Substitutions in a nanobody directed at the SH2 domain of Ras GTPase-activating protein 1

The starting design was a 117-residue nanobody (VHH), modelled with its framework, CDR2 and CDR3 lying against the SH2 domain of bovine Ras GTPase-activating protein 1. All structures and binding outcomes described here were computed predictions, and none was measured.

Target sequence: WFHGKISKQEAYNLLMTVGQACSFLVRPSDNTPGDYSLYFRTSENIQRFKICPTPNNQFMMGGRYYNSIGDIIDHYRKEQIVEGYYLKEPV

Starting nanobody: QLQLVESGGGLVQAGGSMRLSCAASGSISGYVMGWHRQAPGKQRELVAAIEDTITAYDDSVKGRFTISRDNTKNTVYLQMNSLKVEDTAVYYCARSKNAGYFTFDYWGQGTQVTVSS

Modelled complex:
Amino acid sequence: WFHGKISKQEAYNLLMTVGQACSFLVRPSDNTPGDYSLYFRTSENIQRFKICPTPNNQFMMGGRYYNSIGDIIDHYRKEQIVEGYYLKEPV
Amino acid sequence: QLQLVESGGGLVQAGGSMRLSCAASGSISGYVMGWHRQAPGKQRELVAAIEDTITAYDDSVKGRFTISRDNTKNTVYLQMNSLKVEDTAVYYCARSKNAGYFTFDYWGQGTQVTVSS
Repeated sequence: WFHGKISKQEAYNLLMTVGQACSFLVRPSDNTPGDYSLYFRTSENIQRFKICPTPNNQFMMGGRYYNSIGDIIDHYRKEQIVEGYYLKEPV
Repeated sequence: QLQLVESGGGLVQAGGSMRLSCAASGSISGYVMGWHRQAPGKQRELVAAIEDTITAYDDSVKGRFTISRDNTKNTVYLQMNSLKVEDTAVYYCARSKNAGYFTFDYWGQGTQVTVSS
């Protein structure tokens, strides 16, 4: 699910062609060095969630702190990332 | 309030072509525009989207459908080629609430596309 070298265009293409509803990927942010974005496809949308590294070697997403990006993924496989939706298929 | 009005739908034979248009009452520049479809009894699904020069297509239509836009006319198009019976649906134009995100908050009323064998 981690894509260190893809563009925004490539991310959208992967989610739309290889992915399906509840597919996701993570890539570096274009605008903020060190930040990441989780891309999540639903039936109607592709949503993006900012992942911010912290000084304490953690990652913040949605007001919660995690020890790794992998832990963010594991959390949202069990908890709704948006109402009615869970992370399922990495692309 | 932004209004989106689809046109160009109708009946077409399988293998044929059709072009849909979506006229917006306000600016579409800088926003993500999408074409979605809903077949009877199914969820509405994103079929194609465009943000500036970035386009994305659902795998079921890639190579057959082309999304484009004319910002001077505030109009979005969907060129549909090699149509199949399974493309039969109500097609909706949508605009994102915010630039840079594929989250669609503004919707047209839809235009029916029916593909006959």

Residues are numbered sequentially along each chain, not by an antibody scheme. The nanobody framework gathered around a target loop. Binder H36, R44 and W107 all lay against target E44, with H36 hydrogen bonding to its backbone and R44 forming a salt bridge, while binder L46 made a backbone-to-backbone hydrogen bond with target S43. Along a target helix, binder I54 rested on Q9, binder L46 and A56 on M16, and binder D59 and K62 on T17. Binder D59 also shared a backbone hydrogen bond with target M16, and binder D58 formed a salt bridge with target R41.

CDR3 met a target strand. Binder Y101 lay against target R48, and binder F102 contacted target Y12 and I46 while pairing with the I46 backbone. The backbone of binder F104 hydrogen bonded to target N45. Every substitution below was in the binder, and each mutant was made from and compared with the working design, meaning the best design up to that point.

(1) In the I54K mutant, the predicted bond with the target was weaker than in the starting design. The isoleucine, in CDR2, had rested against Q9 of the target helix. With lysine the nanobody could not be placed reliably, so no new contacts could be assigned. One possible cause was repulsion between the added positive charge and nearby target K8. The starting design remained the working design.

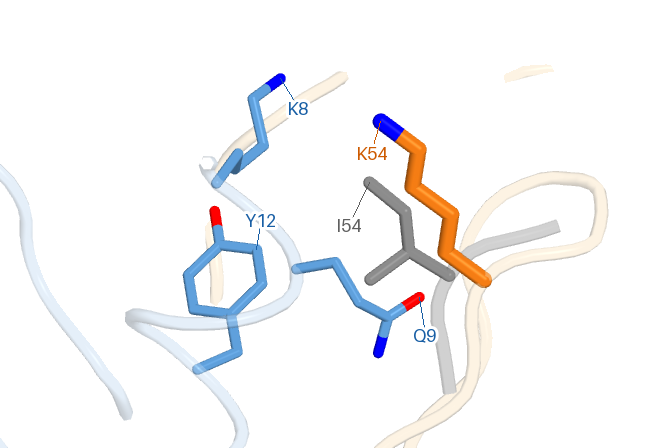
Binder I54K, laid onto the earlier design's pose, with the old side chain in gray, the new one in orange, and target K8, Q9 and Y12 in blue. Each close-up shows one of several predicted models, with close polar atoms joined by dashes; a bond that most other predictions lack is treated as absent in the text.

(2) Against the target, the I54Y/Y101E mutant was predicted to perform far better than the working design. Binder Y54 kept the packing against target Q9 and added a hydrogen bond to its backbone, which an isoleucine side chain cannot make. In CDR3, E101 formed a salt bridge with target R48, where the tyrosine had only packed. Elsewhere, binder Q43 came to rest on target S43, and binder E51 formed a salt bridge with target K8. Both substitutions made chemical sense, but this comparison could not divide the credit between them. Both were carried forward.

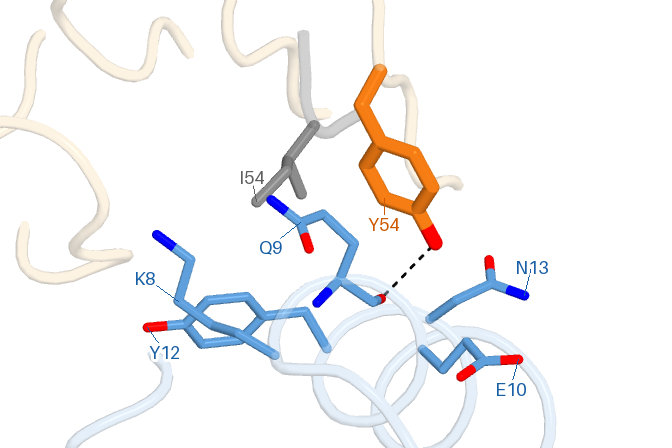
Binder I54Y with target K8, Q9, E10, Y12 and N13.

(3) For N98E, predicted binding was essentially unchanged relative to the working design. Neither asparagine nor glutamate at this CDR3 position held a persistent contact with the target, so the new charge presumably had no partner to attract or repel. N98 was retained.

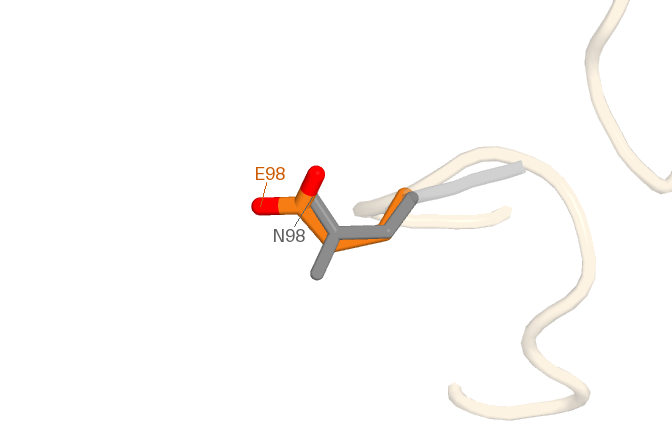
Binder N98E, with no target residue close enough to be drawn.

(4) As a result of A56I/F104N, much of the predicted affinity was lost. Binder A56, in CDR2, had sat against target M16, and the backbone of binder F104 had bonded to target N45. The mutant gave no dependable model of the complex. A branched isoleucine may have crowded M16, or loss of the phenyl ring may have left CDR3 less well supported, but the two effects could not be separated. Neither substitution was kept.

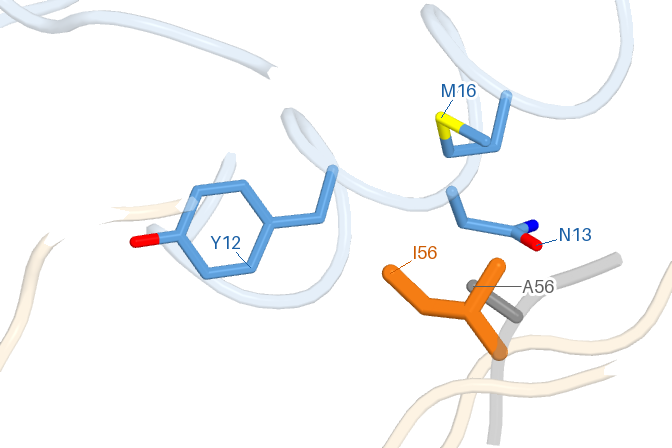
Binder A56I with target Y12, N13 and M16.

(5) In the G100I mutant, the modelled association with the target was far weaker than in the working design. The backbone of this CDR3 glycine had hydrogen bonded to target Y12. Isoleucine lost that bond and only grazed target K8, Y12 and R48. Glycine permits close approaches and backbone angles that a β-branched residue resists, and the loop may have depended on that freedom. G100 was retained.

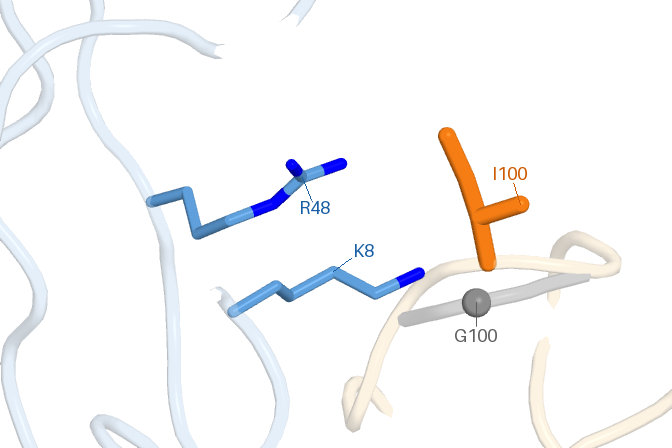
Binder G100I with target K8 and R48.

(6) The F104Y mutant was predicted to perform far worse against the target than the working design. Binder F104 had engaged target N45 through its backbone, and with tyrosine no trustworthy binding arrangement emerged. That contact did not explain the result, since tyrosine has the same backbone. The ring may have occupied a snug, nonpolar space with no allowance for a hydroxyl group. The substitution was discarded.

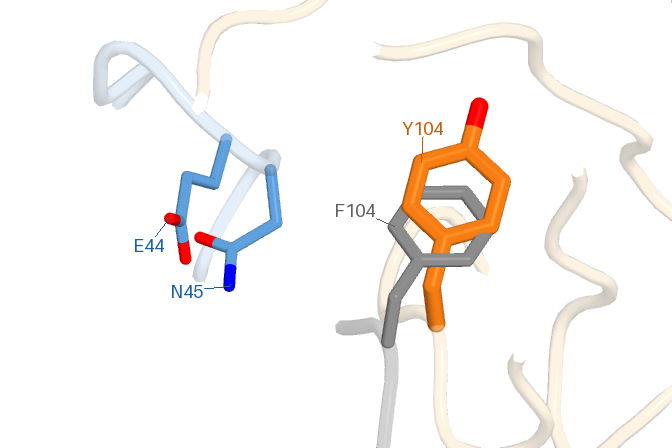
Binder F104Y with target E44 and N45.

(7) For Y54L, predicted binding was weakened relative to the working design. Leucine still lay against target Q9 but could not reproduce the hydrogen bond from tyrosine to the Q9 backbone. Aliphatic packing therefore seemed an incomplete replacement for a broad ring with a polar tip. Y54 was retained.

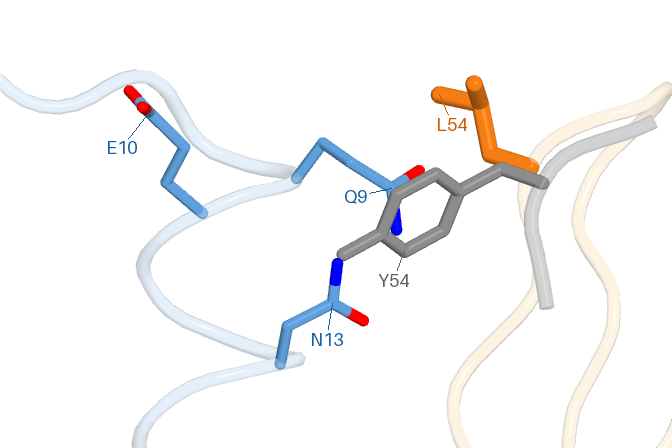
Binder Y54L with target Q9, E10 and N13.

(8) With Y57I/F102V, computed affinity for the target fell sharply. Binder Y57, in CDR2, had only brushed target M16 and T17, and isoleucine brushed M16 alone. Binder V102 lay along target I46, Q47 and R48, without the phenylalanine's contact with target Y12 or its backbone bond to I46.

The wider interface also shifted. Binder L46 gained contact with target I46, and binder E51 gained a hydrogen bond to target Y12 and a salt bridge with target R48. Meanwhile, binder Q43 and R44 lost their contacts with target S43, and binder K62 left target T17. The new contacts evidently did not make up for the old ones, although neither substitution could be blamed alone. Both were dropped.

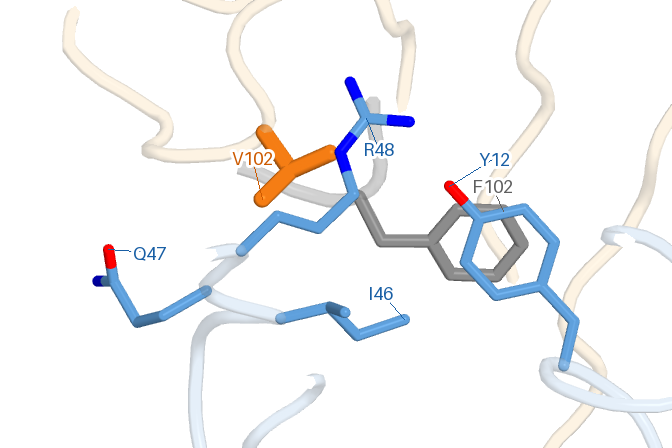
Binder F102V with target Y12, I46, Q47 and R48.

(9) In the T103V mutant, the predicted bond with the target was stronger than in the working design. This CDR3 threonine had made only glancing contact with target N45, I46 and Q47, whereas valine settled against N45 and Q47. The two side chains are nearly the same shape, with a methyl group in valine replacing the hydroxyl. The methyl probably lay more readily against the carbon portions of the target side chains, with less cost in shedding water. T103V joined I54Y/Y101E in the working design.

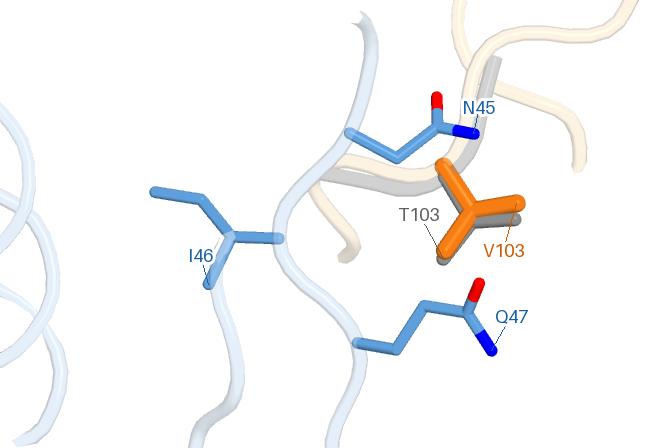
Binder T103V with target N45, I46 and Q47.

(10) Against the target, the F102H mutant was computed to perform far worse than the working design. Histidine preserved the packing with target Y12 and I46 and the backbone bond to I46, so the local contacts did not account for the drop. Farther away, binder D59 lost its backbone bond with target M16, and binder K62 lost contact with target T17. A polar imidazole may have suited the largely nonpolar Y12 and I46 surface poorly and altered how the nanobody sat on the helix. The substitution was not kept.

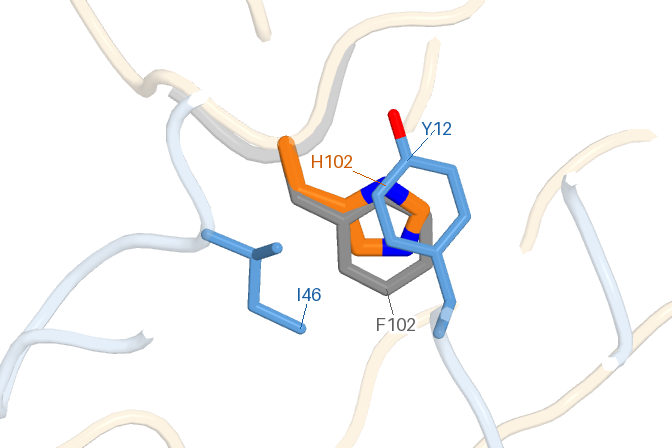
Binder F102H with target Y12 and I46.

(11) For D58Y, the prediction was weaker binding than in the working design. The CDR2 aspartate had formed a salt bridge with target R41, and the neutral tyrosine merely skimmed target M16 and G19. Binder Q43 also parted from target S43, binder D59 lost its backbone bond with target M16, and binder K62 left target T17. The charge pair may thus have helped to seat the neighbouring framework. D58 was retained.

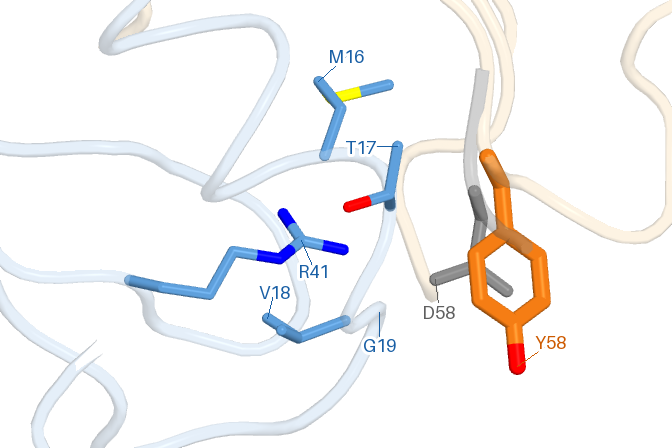
Binder D58Y with target M16, T17, V18, G19 and R41.

(12) As a result of Y54I, which restored the starting residue, predicted affinity was reduced. Isoleucine contacted target Q9 but made no hydrogen bond to its backbone, just as with leucine. Because binder E101 stayed in place, this reversion isolated position 54 and showed that tyrosine made a contribution of its own. It did not establish how much Y101E had contributed. Y54 was retained.

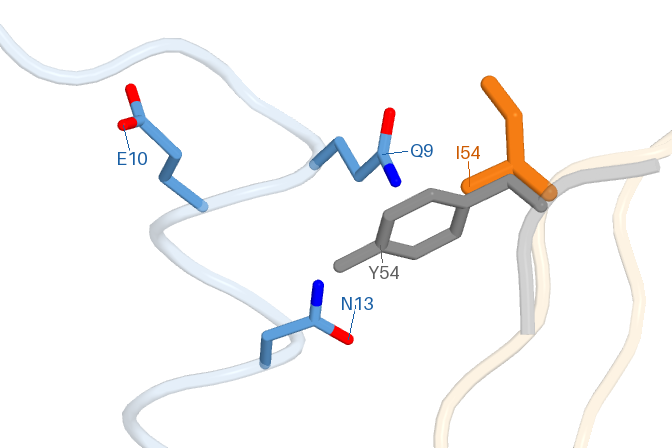
Binder Y54I with target Q9, E10 and N13.

(13) In the Y54R mutant, modelled binding was far weaker than in the working design. Arginine lay against target Q9 and hydrogen bonded to it, but the bond to the Q9 backbone was gone, as was the contact of binder Q43 with target S43. The penalty exceeded that for leucine or isoleucine. Together with I54K, this suggested that positive charge was unwelcome here, perhaps because of target K8. The working design was unchanged.

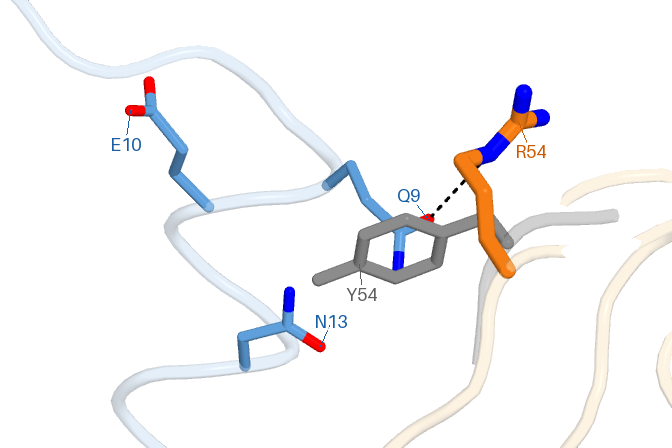
Binder Y54R with target Q9, E10 and N13.

(14) The F102A mutant was predicted to perform worse than the working design. Alanine kept the backbone bond with target I46 and still touched target Y12, but no longer packed against I46. The salt bridge from binder E101 to target R48 and the contact of binder K62 with target T17 were lost, while the backbone of binder L46 gained a hydrogen bond to target R41. Alanine cost less than histidine had, suggesting that a small nonpolar group was easier to accommodate than a polar ring. The substitution was not adopted.

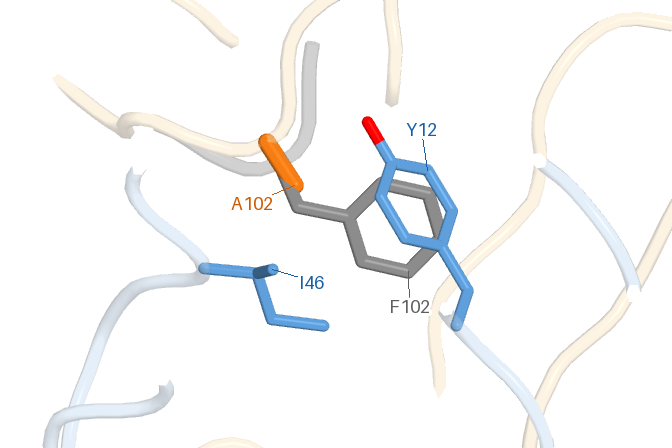
Binder F102A with target Y12 and I46.

(15) For F102W, predicted binding was improved relative to the working design. Tryptophan maintained the packing with target Y12 and I46 and the backbone bond to I46. Its larger, mostly nonpolar ring probably covered this surface more fully, consistent with the poorer results for alanine and histidine. The improvement came despite loss of the salt bridge between binder E101 and target R48, which therefore appeared dispensable in this setting. F102W was carried forward.

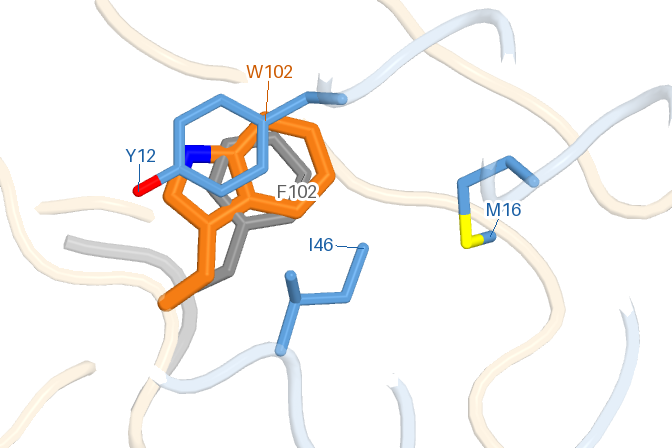
Binder F102W with target Y12, M16 and I46.

(16) As a result of G100D/F104Y, expected affinity for the target dropped steeply. In the working design, binder G100 now made only marginal contact with target K8, Y12 and R48, while the F104 backbone still bonded to target N45. The mutant could not be positioned with any certainty. F104Y alone had been very damaging in an earlier design and might have sufficed here, so the effect of aspartate remained unknown, except that it offered no rescue. Neither substitution was kept.

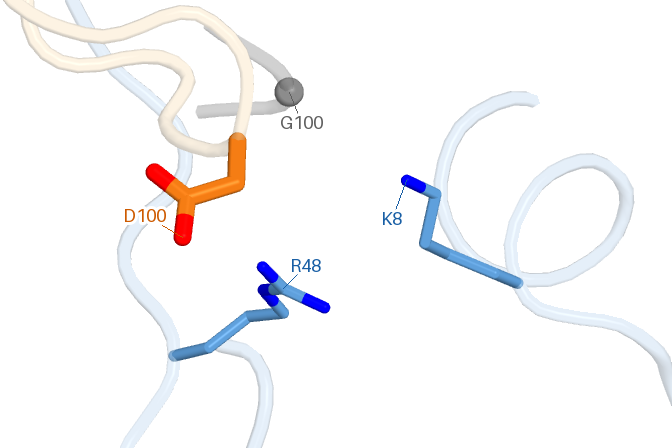
Binder G100D, laid onto the earlier design's pose, with target K8 and R48.

(17) In the Y54K mutant, the predicted bond with the target was far weaker than in the working design. Binder Y54 had rested on target Q9, by this stage without the hydrogen bond to its backbone, and lysine again yielded no reliable complex. The loss therefore could not be put down to that bond. Removal of the ring, combined with a positive charge near target K8, was a more plausible cause. Y54 was retained.

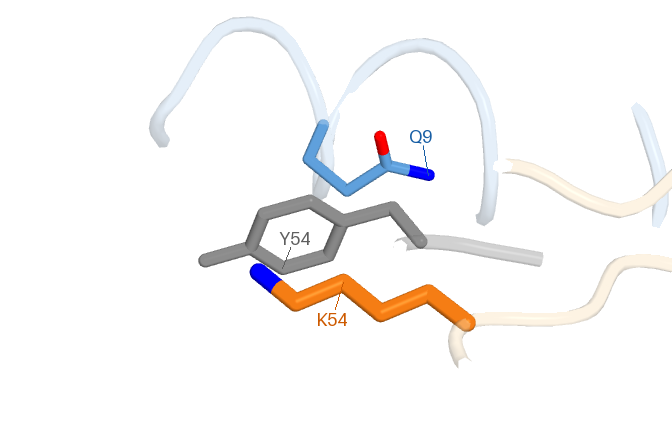
Binder Y54K with target Q9.

The best design overall was mutant 15, which carried I54Y/Y101E/F102W/T103V. It was predicted to bind far better than the starting design, and its interface was modelled with confidence.

Final nanobody: QLQLVESGGGLVQAGGSMRLSCAASGSISGYVMGWHRQAPGKQRELVAAIEDTYTAYDDSVKGRFTISRDNTKNTVYLQMNSLKVEDTAVYYCARSKNAGEWVFDYWGQGTQVTVSS

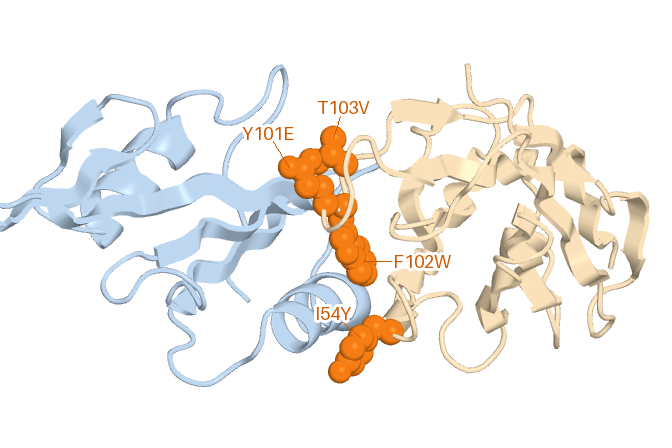
The whole final complex, with the target in pale blue, the binder in pale orange, and the side chains that differ from the start as orange spheres.

Taken together, the predictions favored a binder that matched the target strand with nonpolar CDR3 side chains. Binder position 102 did best with a large, mostly nonpolar aromatic ring against target Y12 and I46 and with its backbone paired to I46, tryptophan ranking above phenylalanine. At position 103, valine was preferred to threonine against target N45 and Q47. On the target helix, tyrosine was the best residue tried at binder position 54. Its packing against Q9 persisted in the final design although its hydrogen bond did not, so the ring may have mattered more than the hydroxyl.

The favored design also paired binder D58 with target R41 and binder E51 with target K8, although only the former was tested by substitution. Binder H36, Q43, R44, L46 and W107 held the target loop at S43 and E44, while binder L46, A56, D59 and K62 covered target M16 and T17. These residues carried much of the modelled interface, but none was varied alone. Binder E101 was kept without a demonstrated benefit of its own, and glutamate at position 98 made no evident difference.

The predictions disfavored lysine or arginine at binder position 54 and, less strongly, leucine or isoleucine there. They also argued against histidine or alanine at 102, tyrosine in place of D58, isoleucine in place of G100, and even one added hydroxyl on F104. Glycine at 100 and phenylalanine at 104 were best left in place, however modest their direct contacts with the target appeared.